Target, a bacterial archemetzincin: MRMENPRYAYNDTRCQYNSKLILKHLLDRNFQDSFRLIGVTPVDLYVPILKYVFGLAQIQGKCSIISLHRLYPMFYDQPSNPDLLLARVEKTALHELGHTLGLTHCRDRRCVMYSSTRIEDTDLKQPDFCCTCFELFQWYLKKFLHQSF

Starting binder, a nanobody (VHH): QVQLVESGGGLVQAGDSLRLACAASGIISSILGMGWFRQAPGKEREYIARIFYRNDRTYYADSVKGRYTISRDNAKNTAYLQMNSLKPEDTANYYCAALVLSFSADGIVLRIYWGQGTQVTVSS

Predicted complex (target, then binder):
């Protein structure tokens, strides 16, 4: 079952959905049994200063969202490709998870924390952190796990 | 629900080796990684080792680096901690933890599951 259609976030001029409003709505829900949550939506997302985004996350927070809309090969006039879609979703989800732990964008194009401004960026990067980002990921994870006790 | 069960603890002499196992059971979507913590009496819990399943990257605390090795067997949904050259200061209750990715009604959910612990005692 997916998130409800987020009509409250729709912008008629852009024909897109405001990702900050959706994230805020998701944060108002109670997710007591999860360490982190990545909401998944089929709708096209934006933030005001960008044409679109693949996702949005709280920095050092519990919640993030990702959009499937621009991850589908068919959005780019390509045949349906479930393996490619899954690869794109995994990279996008791992990227937003990194943000929820405290990671920021990386300058290494092969690092999953590299900022994807177009789908080619996502396709070229690996579903892995570079060495530096991996050390930060592990440091934040250790910190949060200790705080949970 | 995922359940983690540790085994392989016991009483050994300084310099001995032990191998701990952490077996995962239940509905398992995707394990992202496994980790080991230990807690000695009167001390805070120490994060000592972990393995990230996507690329087998590992981490070891300085206190155990070079002596402990974490590994996994995906067919059995089990992670192992090989502990060599044990010292009395390694005496602790050892816990495993798993980061599990699952699909739910609200999307993709990351959960942490914990084992009950297994005691390791190293005598002089």
């Amino acid at each position: 079952m997916r998130m409800e259609n987020p009509r409250y976030a729709y912008n008629d001029t852009r024909c897109q959905y405001n990702s900050k409003l959706i994230l805020k709505h998701l944060l108002d829900r109670n997710f007591q049994d999860s360490f982190r949550l990545i909401g998944v939506t089929p709708v096209d997302l934006y933030v005001p200063i960008l044409k679109y985004v693949f996702g949005l996350a709280q920095i050092q927070g519990k919640c993030s969202i990702i959009s499937l809309h621009r991850l589908y090969p068919m959005f780019y006039d390509q045949p349906s490709n479930p393996d490619l879609l899954l690869a794109r979703v995994e990279k996008t989800a791992l990227h937003e998870l990194g943000h929820t732990l405290g990671l920021t964008h990386c300058r290494d194009r092969r690092c999953v924390m590299y900022s994807s401004t177009r789908i080619e960026d996502t396709d070229l990067k690996q579903p892995d952190f570079c060495c530096t980002c991996f050390e930060l990921f592990q440091w934040y994870l250790k910190k949060f796990l200790h705080q949970s006790f | 629900q995922v359940q983690l069960v540790e085994s392989g603890g016991g009483l050994v002499q300084a310099g001995d080796s032990l191998r701990l196992a952490c077996a995962a059971s239940g509905i398992i979507s995707s394990i992202l990684g496994m980790g080991w913590f230990r807690q000695a009496p009167g001390k805070e819990r120490e994060y000592i080792a972990r393995i990230f399943y996507r690329n087998d990257r590992t981490y070891y605390a300085d206190s155990v680096k070079g002596r402990y090795t974490i590994s996994r067997d995906n067919a059995k949904n089990t992670a192992y901690l090989q502990m060599n050259s044990l010292k009395p200061e390694d005496t602790a209750n050892y816990y495993c933890a798993a980061l599990v990715l699952s699909f739910s009604a609200d999307g993709i959910v990351l959960r942490i599951y914990w084992g009950q612990g297994t005691q390791v005692t190293v005598s002089s």

The site includes a target strand (F35–V40), helices bearing E90, L97 and F134–L145, and loops at the N-terminus and around D33 and D128. In the starting design, CDR3 pairs with the strand through the backbones of binder I108 and L110. CDR2 meets target E90, D128 and F134, while the framework rests against target K142, L145 and F149.

All structures and binding outcomes here are computed, not measured. Both chains are numbered sequentially, without an antibody numbering scheme. Mutations are always in the binder, and each variant is compared with the baseline, the best design up to that point.

## Variant 1

D106K+I112F is predicted to impair binding. In CDR3, D106 forms a salt bridge with target R29, and I112 sits against target F35 and L145. The variant yields no reliable pose. Charge repulsion and crowding are both plausible causes, but cannot be separated. The baseline stays.

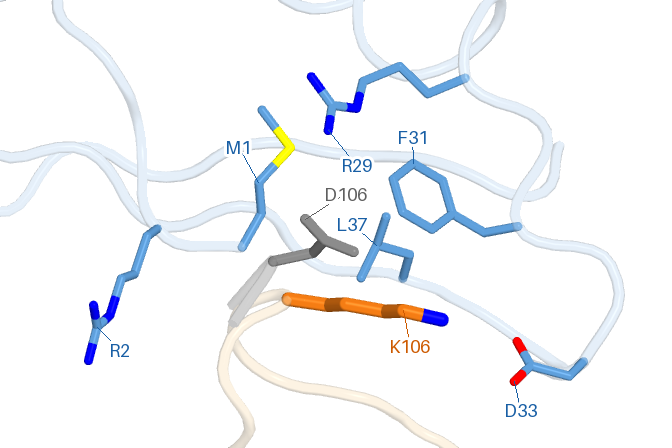
D106K near target R29 and F31, with the old side chain gray, the new one orange and target residues blue. The close-ups each come from a single predicted structure, whose polar contacts are dashed; the description keeps to bonds found in a majority of the models.

## Variant 2

With A105S, predicted affinity is maintained. This CDR3 residue goes from grazing target M1 and R2 to a backbone hydrogen bond with R2. That bond does not use the new hydroxyl and brings no evident gain, so A105 is kept.

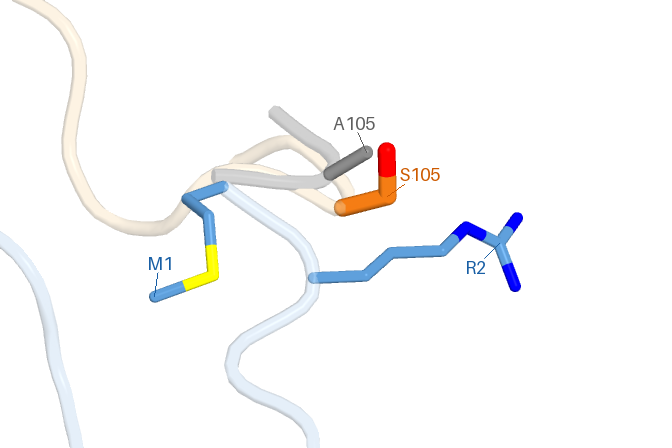
A105S beside target M1 and R2.

## Variant 3

With Y59W, the binder is expected to bind much as before. In CDR2, tyrosine only brushes target K142, whereas tryptophan lies against target Q138. Extra aromatic surface on this polar patch seems to add little, and the mutation is set aside.

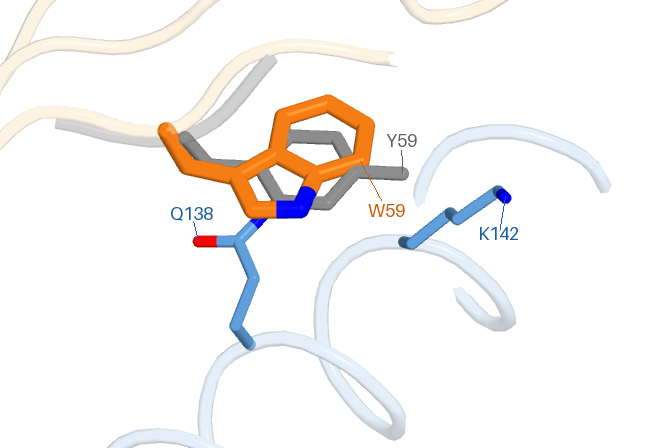
Y59W with target Q138 and K142.

## Variant 4

L110I greatly enhances predicted binding. This CDR3 residue keeps its backbone bonds to target F35 and R36, and its side chain now leans mainly on target L97. Binder D106 gains a backbone bond to target V40, and binder L99 reaches target F35. Beta-branched isoleucine favors extended backbones and may improve strand pairing here, though the contacts hardly explain so large a gain. This becomes the baseline.

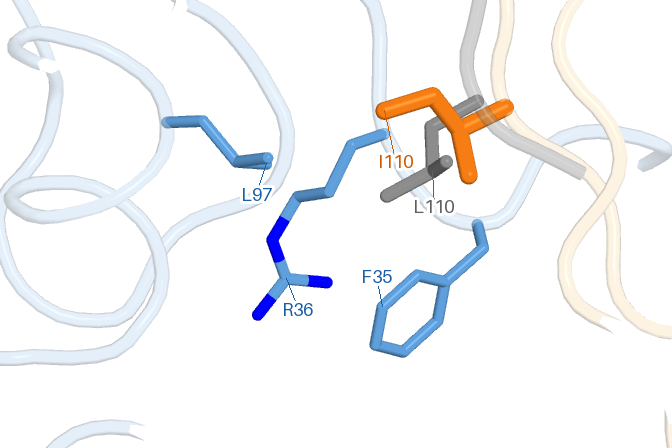
L110I among target F35, R36 and L97.

## Variant 5

Introducing S29L is predicted to raise binding. The CDR1 serine has no stable partner, but leucine reaches target V89 and E90, probably burying nonpolar helix surface. The binder shifts, letting its S30 hydrogen-bond to target E90 while its F37, Y47 and R50 leave target L145, K142 and Q138, respectively. S29L is carried forward.

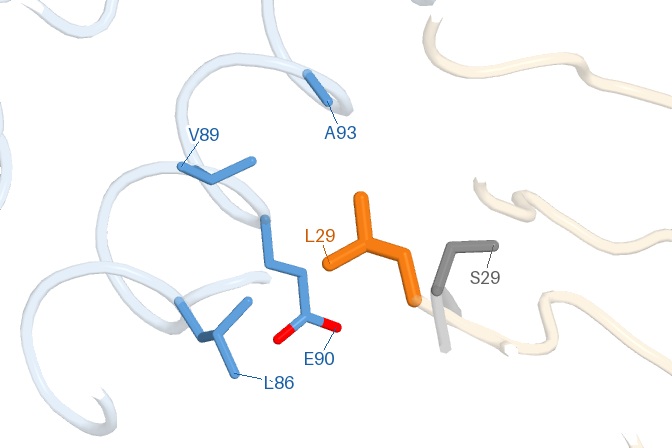
S29L near target V89 and E90, with the old binder superposed on the new pose.

## Variant 6

I110S is expected to make binding much weaker. Serine preserves the backbone bonds to target F35 and R36 but loses the nonpolar contacts with target I38 and L97. Binder R54 also loses its salt bridge to target D128. Strand pairing apparently needs a hydrophobic side chain beside it, and I110 stays.

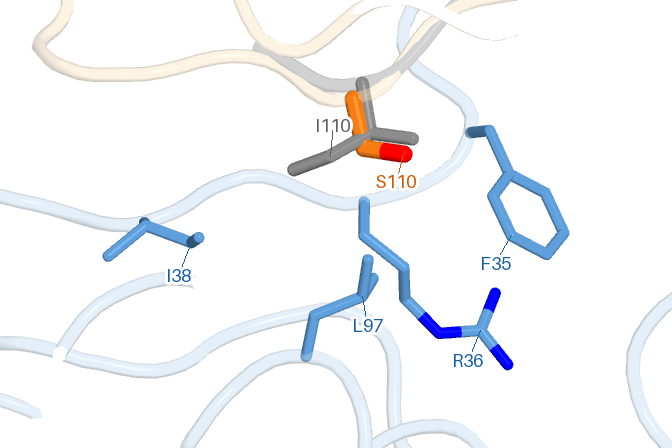
I110S with target F35, R36, I38 and L97.

## Variant 7

R54K is a predicted impairment. In CDR2, arginine forms salt bridges with target E90 and D128, while lysine merely lies against D128. Charge alone seems insufficient, perhaps because spanning these acids takes the longer, forked guanidinium side chain. R54 is retained.

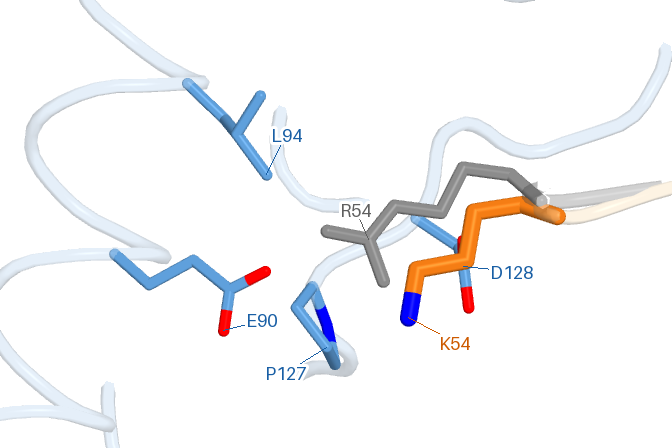
R54K near target E90 and D128.

## Variant 8

Predicted affinity holds steady with R50I. This CDR2 position gives up target F149 and only skims target L141. The pose shifts, restoring framework contacts with target K142, L145 and F149 but pulling binder L29 and S30 away from their contacts at target V89 and E90. The changes may cancel, and the baseline stands.

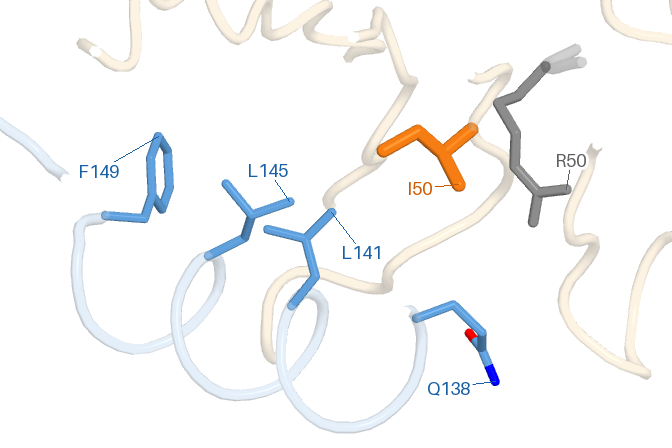
R50I with target L141, L145 and F149.

## Variant 9

With L29H+R54F, the binder is predicted to bind less avidly. Histidine loses leucine's hold on target V89 and E90. Phenylalanine finds hydrophobic partners in target L94, F129 and F137 but forfeits arginine's salt bridges. In the shifted pose, binder S30 also leaves target E90. The new contacts apparently fail to cover these losses, though neither mutation can be blamed alone. Both are dropped.

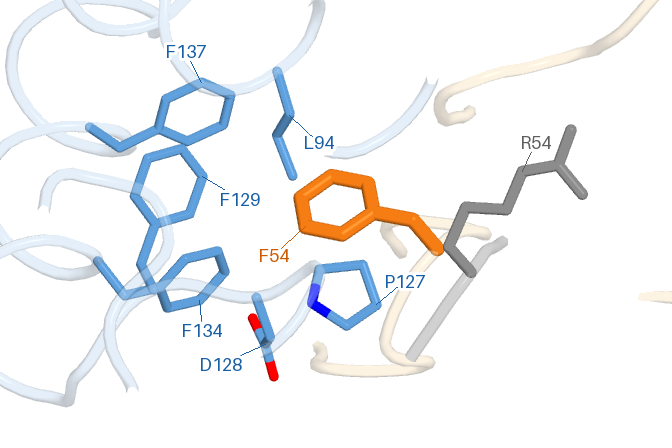
R54F among target L94, D128, F129 and F137, with the old binder superposed on the new pose.

## Variant 10

The reversion I110L preserves predicted binding. Leucine keeps the backbone bonds and the contact with target L97, exchanging target I38 for F35. Binder R54 loses its salt bridge to target E90, while binder R57 gains one to target D128. Given variant 4, isoleucine's advantage evidently depends on the surrounding sequence or pose. I110 remains in the baseline.

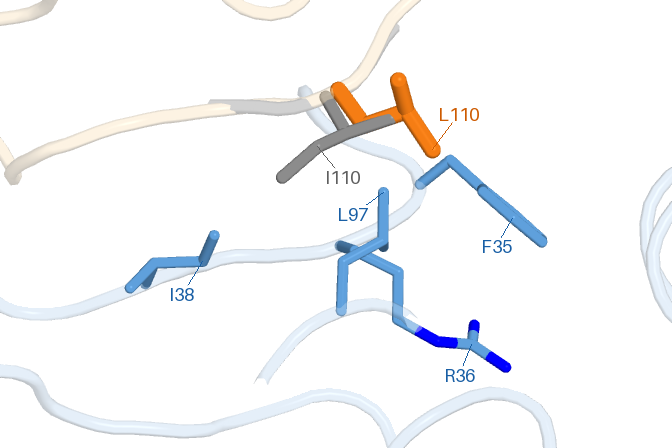
I110L among target F35, R36, I38 and L97.

## Variant 11

Introducing N55Q+D106S is expected to raise binding. In CDR2, the longer glutamine trades contact with target F134 for a hydrogen bond to target D128. In CDR3, D106 by now only rests on target M1, without its original salt bridge, and serine forms a backbone bond to M1. Binder R57 gains a salt bridge to target D128 as binder R54 loses its bridge to target E90. Better reach or removal of an unpaired charge could be responsible. Both mutations enter the baseline.

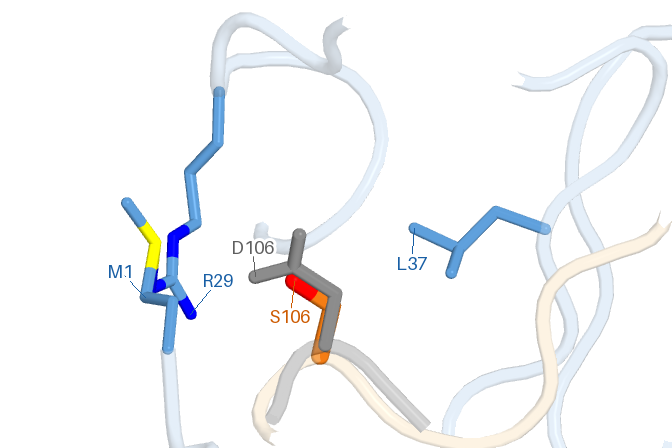
D106S near target M1, R29 and L37.

## Variant 12

R111P severely weakens modelled binding. This CDR3 arginine hydrogen-bonds to the backbone of target D33 and lies along target S34. With proline, no dependable pose emerges. Proline lacks both that side chain and a backbone NH, and its ring may distort the neighboring strand pairing. R111 is kept.

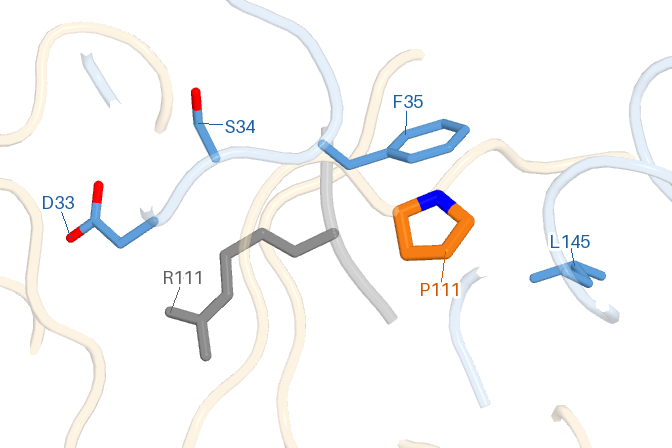
R111P beside target D33, S34 and F35.

## Variant 13

S104R is expected to impair binding. Neither serine nor arginine makes a lasting target contact from this CDR3 position, so the contacts do not explain the decline. The baseline is unchanged.

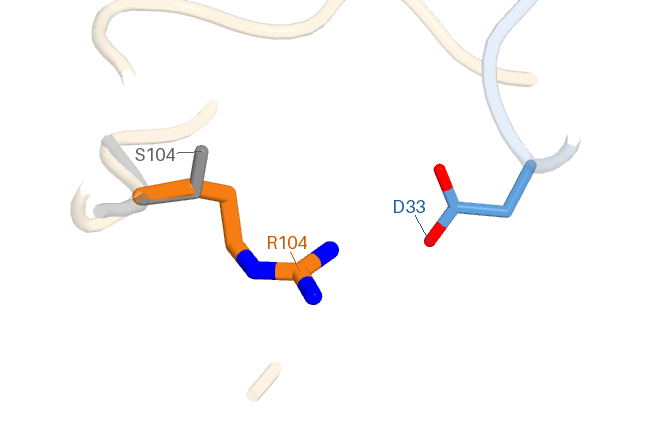
S104R with target D33.

## Variant 14

With Y53M+G107F, predicted affinity improves. In CDR3, glycine makes only glancing contacts, whereas phenylalanine nestles among target M1, R2, M3, L26, L37 and G39. In CDR2, methionine loses tyrosine's faint contacts around target E90 and D128. Binder R54 regains its salt bridge to target E90, and binder Q55 bonds to the backbone of target F129, although binder R57 releases target D128. Filling a largely hydrophobic pocket is an attractive explanation, but neither mutation is tested alone. Both are carried forward.

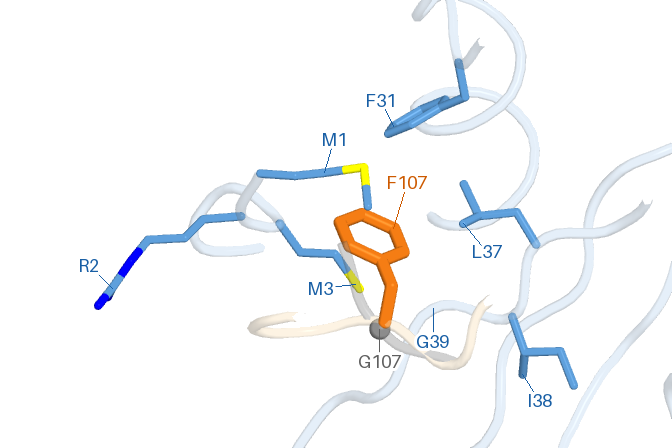
G107F among target M1, R2, M3, L37 and G39.

## Variant 15

With L29Y+A105D, the binder is predicted to bind far less avidly. Tyrosine leaves target V89 and E90 and scarcely reaches target L86, and binder S30 loses its hydrogen bond to target E90. Aspartate gains a hydrogen bond to the backbone of target M1. As in variant 9, a ring at position 29 accompanies loss of the CDR1 contacts, suggesting poor fit, though aspartate may also contribute. Neither is kept.

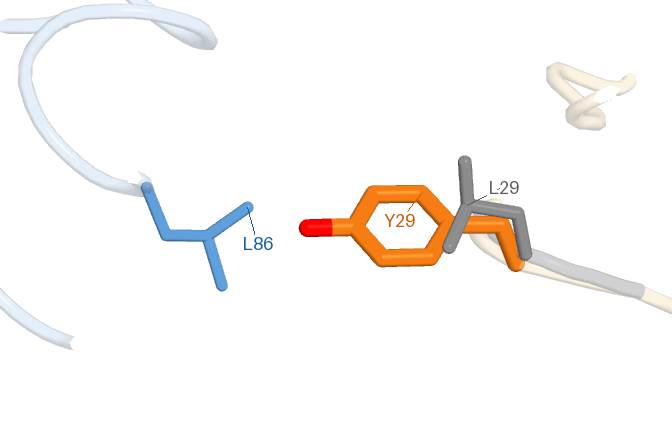
L29Y near target L86, with the old binder superposed on the new pose.

## Variant 16

Q55S+I110L diminishes predicted binding. The short serine loses glutamine's bond to the backbone of target F129 and most contact with target F134. Leucine keeps the strand pairing and target L97 but gives up target I38, and binder F103 leaves target V89. Since I110L alone is neutral in variant 10, Q55S is the likelier cause, although the baseline has since changed. Both are dropped.

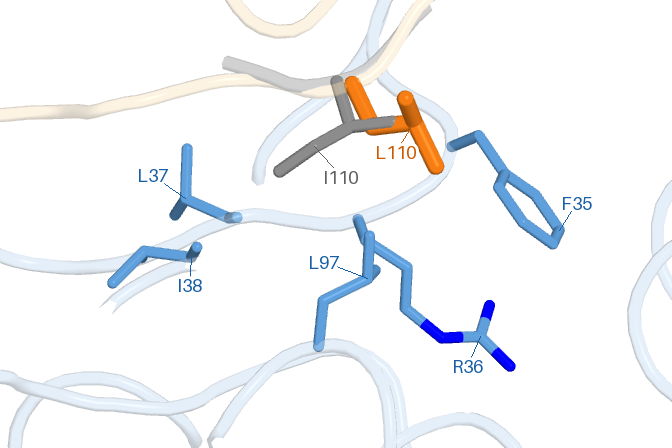
I110L beside target F35, R36, I38 and L97.

## Final design

The best design is variant 14, carrying S29L+Y53M+N55Q+D106S+G107F+L110I. Its interface is modelled with confidence, and its predicted binding is far better than that of the starting design.

Final sequence: QVQLVESGGGLVQAGDSLRLACAASGIILSILGMGWFRQAPGKEREYIARIFMRQDRTYYADSVKGRYTISRDNAKNTAYLQMNSLKPEDTANYYCAALVLSFSASFIVIRIYWGQGTQVTVSS

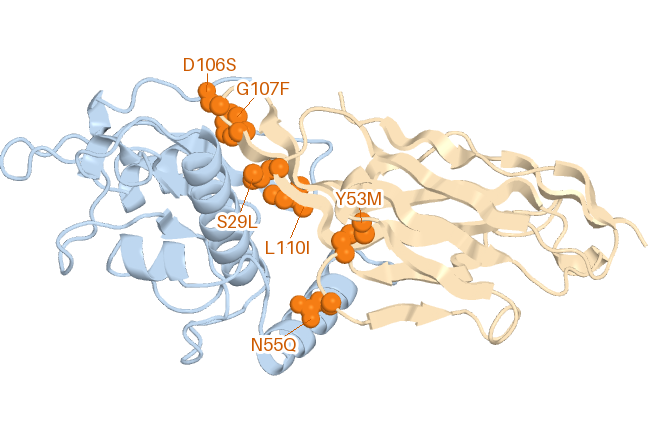
The final complex, with the target pale blue, the binder pale orange and side chains that differ from the start as orange spheres.

## What the target favors

The predictions favor a CDR3 that pairs with target F35–V40 through the backbones of binder residues 106, 108 and 110. Position 110 needs an aliphatic side chain against target L97, with isoleucine matching or exceeding leucine. Phenylalanine at 107 appears to suit the pocket between the target's N-terminus and L37, and serine at 106 and arginine at 111 are retained on either side.

Beyond the strand, they favor leucine at binder position 29 against target V89 and E90, and arginine at 54 near the acidic target E90 and D128. Glutamine at 55, which reaches the target F129 backbone, is also favored, though only on evidence from paired mutations. Binder positions 50, 59 and 105 tolerate the single substitutions tried.

The predictions argue against serine at 110, proline at 111, lysine at 54 and arginine at 104. They also disfavor D106K+I112F, L29H+R54F, L29Y+A105D and Q55S+I110L as pairs. New contacts alone do not ensure a predicted gain, especially when they come at the cost of the CDR1 contacts or the salt bridges of R54.